# Nanobody mutations against an Acinetobacter MafI family immunity protein

The target is a MafI family immunity protein from Acinetobacter.

Target sequence: MNNILIESISIEKLKKLLNENSAHDLDIFEDVNSLVFKLDSISLETDLYEVLVYVCKIDVLSVNNLKIAYYKTIFDMDYNIIDDFFVTLMD

Starting nanobody (VHH), numbered sequentially rather than by an antibody scheme: QLQLVESGGGLVQAGGSLRLSCTASGSVFLMGWFRQGPGKEREFVAVIYWDTGETYYVDSVKGRFTISRDNAKNTLYLQMNSLKSEDTAVYYCAAVDDSDDGRVYWGKGTRVTVSS

Here is the predicted structure of the unmutated complex.
């Protein structure tokens, strides 16, 4: 499965999100430049959006390899983003 | 709105070469090529990140196809060598623009036919 377009767009959108919003406003207290973005999954789904979509989940890891957030991006079949969610994990 | 204009498709004998071109009307973060063979789903071929020049290829074209760019002309290229019949497809240029939305734009496609 060629995930490179979905993954690349999702990571770029995530980087823009963290740069355009204060990381503090998203409850991210580590230096944004030290974070690691790791693809968790890409899946095909129909249940939430009336149409077939790709759902991409990117984990946000601290320098200690601790998952502190995740980012989901929802794509149509032409690879356009139709929704996204940033979820900060509280311990 | 980003516009993509493709060219370079045609009929070629197996073992031959073609070069595809795609010119974008605006700023892009990445561009690439997809293809759709008869009765098949659209598949990834190659992509290049516009700023870094980093590239990725599907395994079936590695060593035969080379993706490249000319920043001054805002133009993407695909050099296709050692063409095989299974390379027969409509080749689509794709681009992701630099906007906050990260929108994907598709060309109309250029047909490549590889004859035995």
């Amino acid at each position: 499965m060629n995930n490179i377009l979905i993954e690349s767009i999702s990571i770029e959108k995530l980087k823009k999100l963290l740069n355009e919003n204060s990381a503090h406003d998203l409850d991210i207290f580590e230096d944004v430049n030290s974070l690691v973005f790791k693809l968790d999954s890409i899946s095909l789904e129909t249940d939430l959006y009336e149409v077939l979509v790709y759902v991409c989940k990117i984990d946000v890891l601290s320098v200690n390899n601790l998952k502190i957030a995740y980012y989901k991006t929802i794509f149509d079949m032409d690879y356009n983003i139709i929704d996204d969610f940033f979820v900060t994990l509280m311990d | 709105q980003l516009q993509l204009v493709e060219s370079g498709g045609g009929l070629v004998q197996a073992g031959g070469s073609l070069r595809l071109s795609c010119t974008a009307s605006g700023s892009v973060f990445l561009m690439g090529w997809f293809r759709q063979g008869p009765g098949k789903e659209r598949e990834f071929v190659a992509v290049i990140y516009w700023d870094t020049g980093e590239t990725y290829y599907v395994d079936s074209v590695k060593g035969r196809f080379t993706i490249s760019r000319d920043n001054a002309k805002n133009t993407l290229y695909l050099q296709m060598n050692s063409l095989k019949s299974e390379d027969t497809a409509v080749y689509y240029c794709a681009a992701v623009d630099d906007s906050d939305d990260g929108r994907v734009y598709w060309g109309k496609g250029t047909r490549v036919t590889v004859s035995s």

All structures and binding effects described here are computed, and none has been measured.

1. V104Q, in the binder's CDR3 loop, is expected to reduce affinity relative to the starting design, which is the initial parent. The mutation replaces a short, branched hydrophobic side chain with a longer, flexible amide. Neither version is placed on the target with confidence, so contacts cannot explain the decline. The parent keeps Val104.

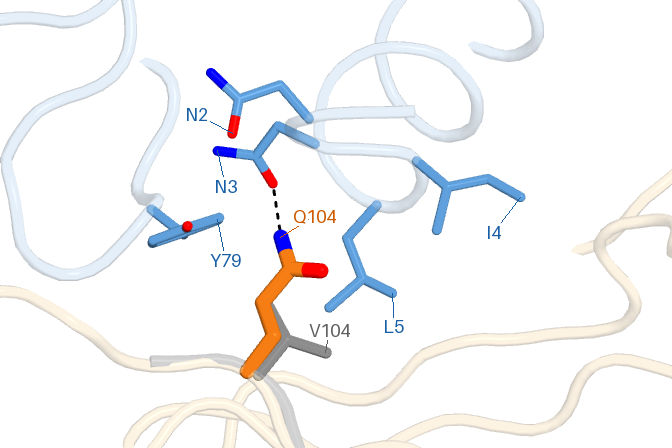
V104Q is shown with the old binder laid onto the new pose, the old side chain in gray, the new one in orange, and target Asn2, Asn3, Ile4, Leu5 and Tyr79 in blue. Throughout, dashed lines are the polar contacts of just the one model drawn; a bond that most other predictions lack is treated as absent in the text.

2. With L30D, in CDR1, predicted affinity falls. A hydrophobic leucine gives way to a carboxylate, which is generally costly to bury. The binding position is uncertain both before and after the mutation, so that cost is only a possible explanation. Leu30 stays.

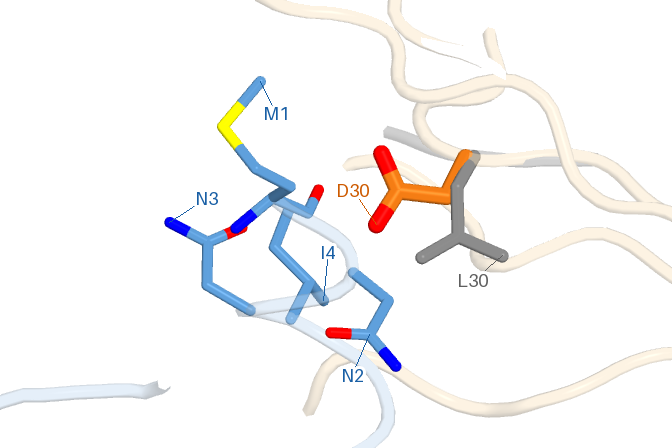
L30D is shown with the old binder laid onto the new pose, alongside target Met1, Asn2, Asn3 and Ile4.

3. D98Y leaves predicted affinity about the same. It removes a negative charge from the acidic CDR3 and adds an aromatic ring, but the complex remains too uncertain to assign partners to either side chain. The mutation is not carried forward.

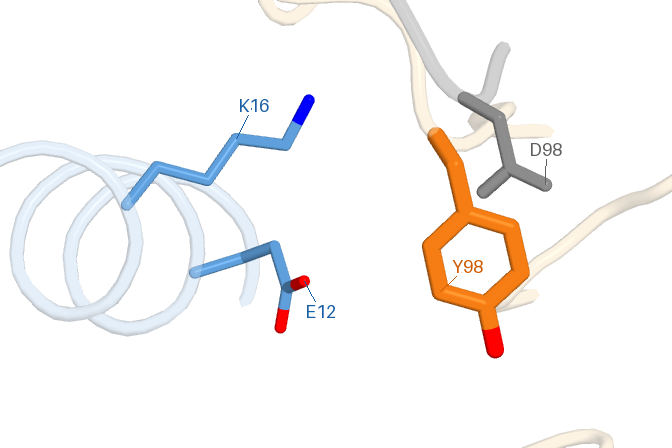
D98Y is shown with target Glu12 and Lys16.

4. The F29N variant is less likely to bind, by the model. CDR1 loses a large nonpolar ring and receives a small polar amide. Without a reliable placement for either design, the effect cannot be traced to a particular contact, and the parent retains Phe29.

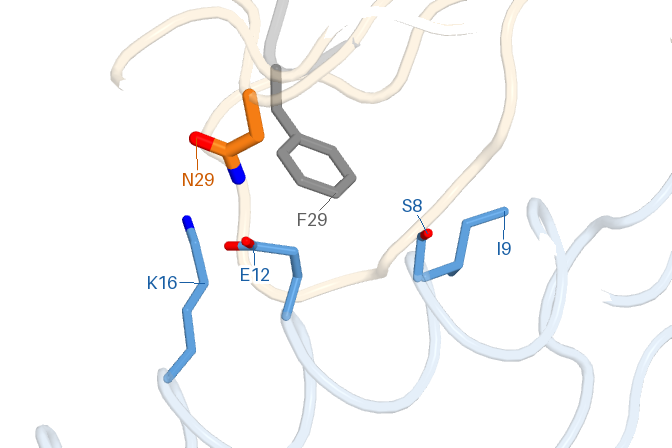
F29N is shown with target Ser8, Ile9, Glu12 and Lys16.

5. Y49R, in CDR2, makes no appreciable difference to predicted affinity. Exchanging the phenol ring for a long, positively charged side chain leaves the binder's position on the target unresolved. The starting design remains the parent.

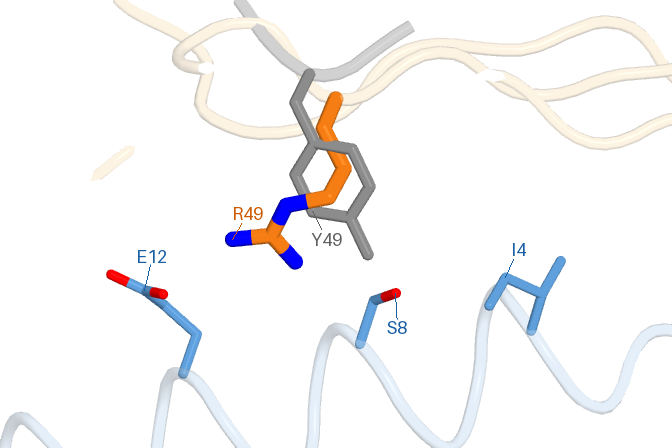
Y49R is shown with target Ile4, Ser8 and Glu12.

6. V104T is expected to enhance affinity. The Val104 parent has no dependable binding position, whereas the variant settles into a defined one. Binder Thr104 lies against target Tyr79 and hydrogen-bonds to that residue's backbone, while its own backbone bonds to target Asn80. Threonine has nearly the shape of valine, with a hydroxyl in place of a methyl group. It probably suits this target loop because it offers a polar group at short reach, which the longer glutamine of round 1 does not. The V104T design becomes the parent.

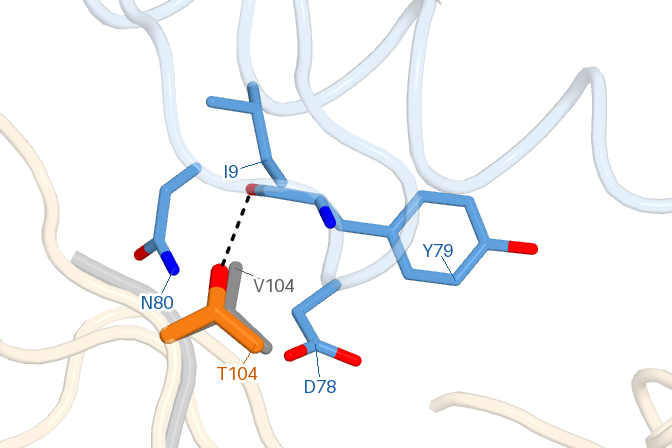
V104T is shown with target Ile9, Asp78, Tyr79 and Asn80.

7. With L30Q, predicted affinity falls sharply. In the parent, binder Leu30 rests against Leu5 in the target's N-terminal helical region, and with glutamine there the binder can no longer be placed confidently. Together with the aspartate result in round 2, this suggests that position 30 needs a nonpolar side chain, since even an uncharged polar one is poorly tolerated. Leu30 is retained.

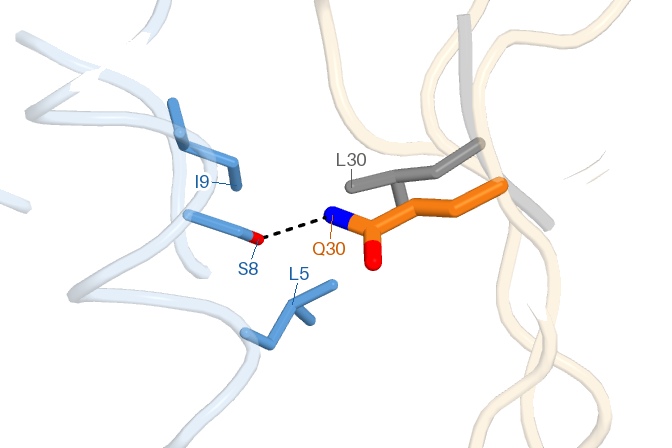
L30Q is shown with target Leu5, Ser8 and Ile9.

8. R103Q leaves predicted affinity essentially unchanged. Arg103, in the binder's CDR3, only grazes target Asn80, and glutamine does the same. Elsewhere, binder Asp100 comes close to the similarly charged target Glu20, with no evident net penalty. The positive charge at 103 appears to contribute little, and the parent is kept.

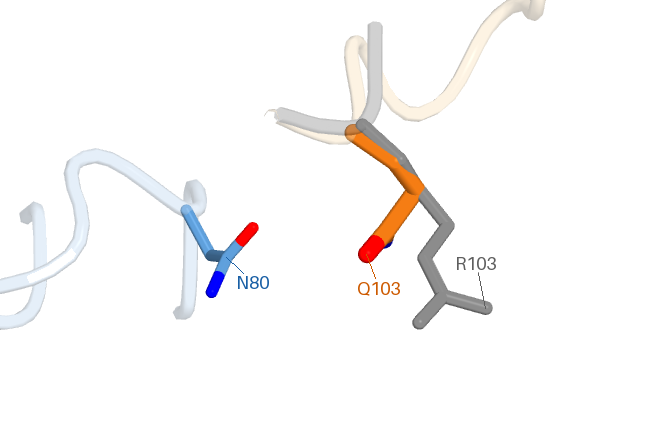
R103Q is shown with target Asn80.

9. For D101Q, predicted affinity is level with the parent's. Aspartate and glutamine at this CDR3 position each make only marginal contact with target Lys13, and binder Asp100 again approaches target Glu20. An acid near a lysine might look useful, but the result suggests that this pairing is too peripheral to matter. Asp101 stays in the parent.

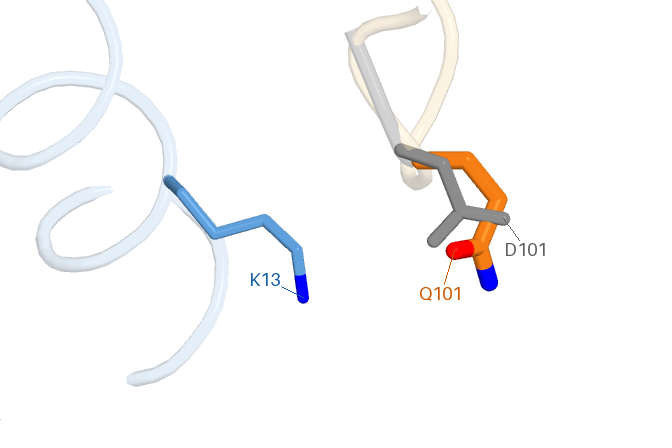
D101Q is shown with target Lys13.

10. With G102L, predicted affinity rises substantially. Binder Gly102, in CDR3, has no side chain and scarcely reaches target Ile9. Leucine fits against Ile9, Glu12, Lys13 and Lys16 along the target's helical surface. The likely benefit is that it covers both the isoleucine and the hydrocarbon stems of the charged residues, whose tips can remain in water. Neighboring contacts also change: the backbone of binder Asp100 gains a hydrogen bond to target Lys13, its carboxylate nears target Glu20, and the backbone of binder Ser99 loses its bond to target Lys16. V104T+G102L becomes the parent.

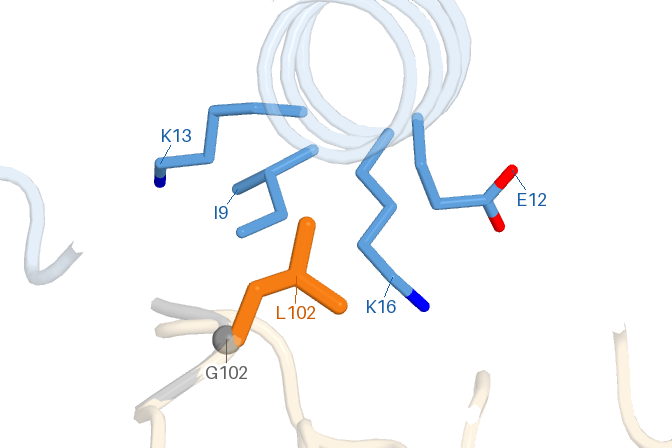
G102L is shown with target Ile9, Glu12, Lys13 and Lys16.

11. T104Y is expected to reduce affinity greatly. The tyrosine contacts target Ile9 and Tyr79, but lacks the hydrogen bonds that binder Thr104 makes to the Tyr79 backbone and to Asn80. Binder Arg42 also loses its bond to the backbone of target Met77, binder Asp100 loses its backbone bond to target Lys13, and binder Trp106 no longer rests against target Asp78. A new contact between binder Phe44 and target Leu5 does not compensate. These scattered losses suggest that the ring is too large for the site and disturbs how the binder sits. Thr104 is kept.

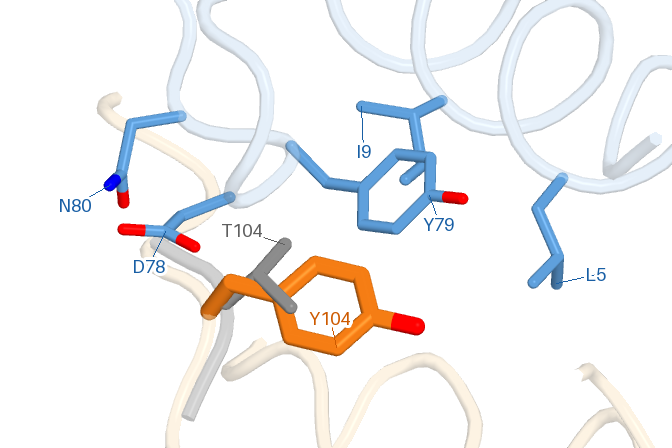
T104Y is shown with target Leu5, Ile9, Asp78, Tyr79 and Asn80.

12. The D100N variant is about as likely to bind as the parent, by the model. Binder Asp100 has a backbone hydrogen bond to target Lys13 but holds its negative charge near target Glu20. Asparagine removes that charge pairing, lies against Glu20 and hydrogen-bonds to it, while the Lys13 bond disappears. The gains and the loss may cancel, or this part of CDR3 may simply contribute little. The mutation is not adopted.

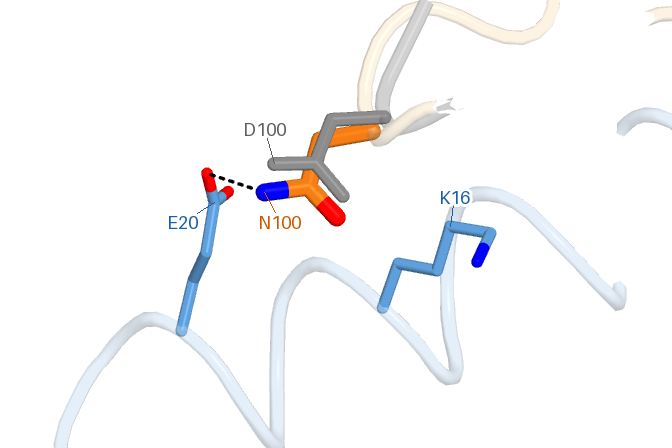
D100N is shown with target Lys16 and Glu20.

13. With L102K, predicted affinity is lower. Whereas binder Leu102 spans target Ile9, Glu12, Lys13 and Lys16, lysine keeps close contact only with Glu12. Binder Asp100 gains a contact with target Lys16, but the deficit remains. A positive charge may suit the glutamate, yet it is probably a poor match for the isoleucine and the neighboring target lysines. The parent retains Leu102.

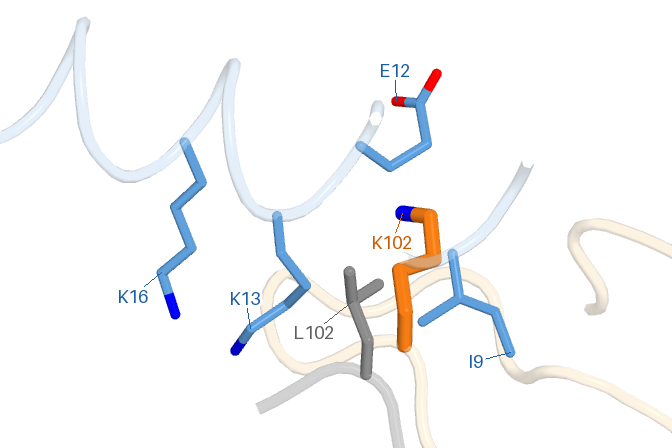
L102K is shown with target Ile9, Glu12, Lys13 and Lys16.

14. L102F makes the design less likely to bind, by the model. Phenylalanine preserves leucine's contacts with target Glu12, Lys13 and Lys16 but loses Ile9, and the backbone bond from binder Asp100 to target Lys13 also goes. Hydrophobicity alone therefore seems insufficient. Glycine, lysine and phenylalanine all lack leucine's close fit to target Ile9, which suggests that a branched aliphatic shape reaches it best. Leu102 stays.

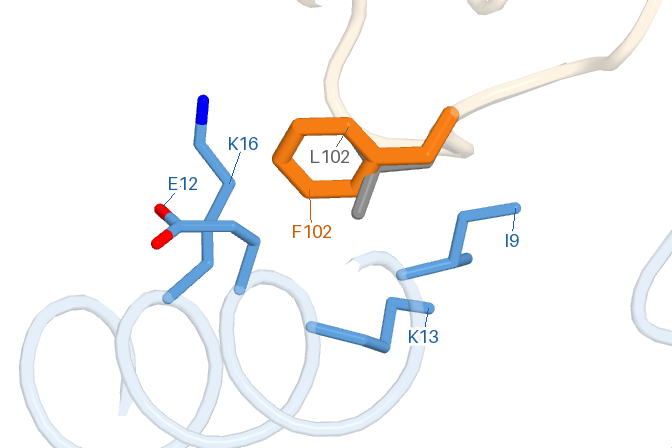
L102F is shown with target Ile9, Glu12, Lys13 and Lys16.

15. When F29N is made on the V104T+G102L parent, predicted affinity falls steeply. The ring of binder Phe29 lies across target Ser8 and Glu12, whereas asparagine merely brushes Glu12. Farther away, binder Trp106 loses its packing against target Asp78. The direction matches round 4, and the defined complex now suggests a reason: a broad ring covers helical surface that a small amide cannot, even though the target residues there are polar. Phe29 is retained.

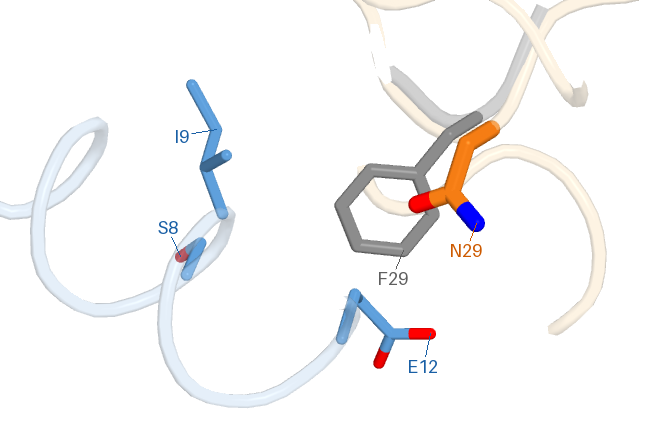
F29N is shown with target Ser8, Ile9 and Glu12.

16. S99Y has little effect on predicted affinity. Serine at this CDR3 position makes only glancing contact with target Lys16, and the much larger tyrosine engages it no further. Target Leu5 gains a contact with binder Phe44 and loses the one with binder Leu30. The added ring apparently finds no useful surface to cover, and the parent keeps Ser99.

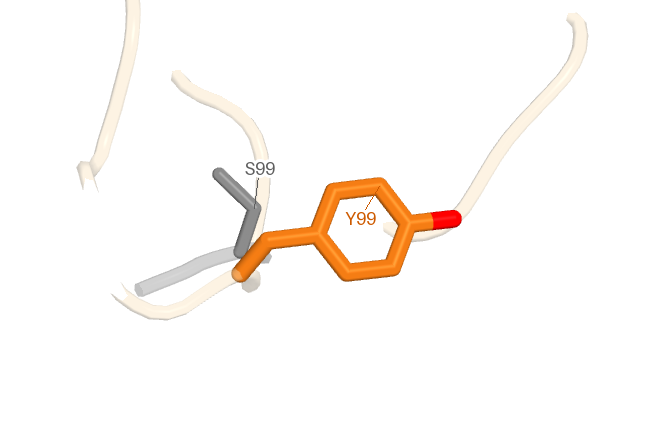
S99Y is shown with no target residue close enough to be drawn.

17. For T104H, predicted affinity is much lower. Histidine still lies against target Tyr79 and keeps the main-chain bond to target Asn80, but it lacks threonine's hydrogen bond to the Tyr79 backbone. Bonds from binder Arg42 and Trp106 to the backbones of target Met77 and Asp78, respectively, also disappear, as does the backbone bond from binder Asp100 to target Lys13. Position 104 thus appears to need both small size and a well-placed polar group: valine offers only the size, while glutamine, tyrosine and histidine can form hydrogen bonds but are larger. Thr104 stays.

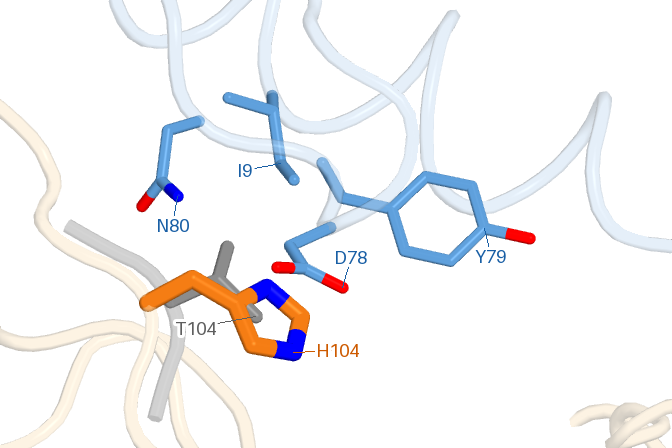
T104H is shown with target Ile9, Asp78, Tyr79 and Asn80.

The best design overall is V104T+G102L. Its predicted affinity is much higher than that of the starting nanobody, and its interface is modelled with moderate confidence.

Final sequence: QLQLVESGGGLVQAGGSLRLSCTASGSVFLMGWFRQGPGKEREFVAVIYWDTGETYYVDSVKGRFTISRDNAKNTLYLQMNSLKSEDTAVYYCAAVDDSDDLRTYWGKGTRVTVSS

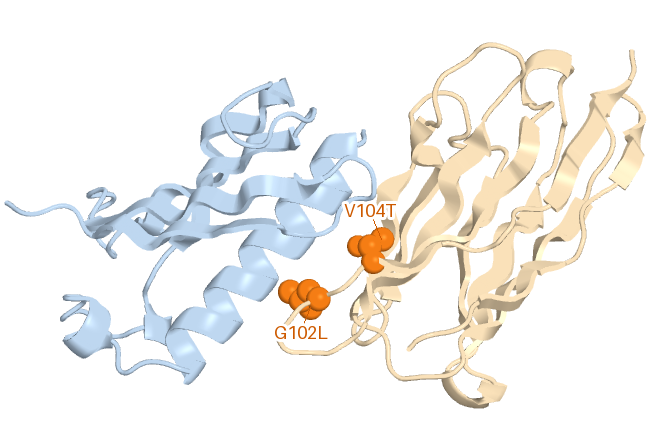
The whole final complex is shown with the target in pale blue, the binder in pale orange, and the side chains changed by V104T+G102L as orange spheres.

The predictions favor a binder that covers the target's N-terminal helical surface with nonpolar side chains and hydrogen-bonds to the target loop from Met77 to Asn80. On the helical surface, they favor leucine at binder position 102 against target Ile9, Glu12, Lys13 and Lys16, a broad ring such as phenylalanine at 29 over target Ser8 and Glu12, and a hydrophobic residue such as leucine at 30 against target Leu5. At the loop, they favor a compact, hydroxyl-bearing threonine at binder position 104, bonded to the backbone of target Tyr79.

Other binder residues complete the modelled interface. Arg42 forms a salt bridge with target Asp78 and bonds to the Met77 backbone, while binder Trp106 lies against target Asp78 and Tyr79 and bonds to the Asp78 backbone. Binder Phe34 meets target Leu5 and Tyr79, binder Phe44 meets target Met1 and Ile4, and binder Tyr56 and Val96 cover target Ile4 and Ile9, respectively. None of these positions is mutated, so their preferences are untested. Binder Tyr49 hydrogen-bonds to target Ser8, and binder Asp98 forms a salt bridge with target Lys16. Their replacements are neutral, but are tested only on a parent with an uncertain binding position.

The predictions argue against larger side chains or a return to valine at binder position 104, against glycine, lysine or phenylalanine at 102, and against polar replacements at 29 and 30. They are largely indifferent to the mutations tried at 99, 100, 101 and 103, where added bulk or a removed charge brings no clear gain in expected affinity.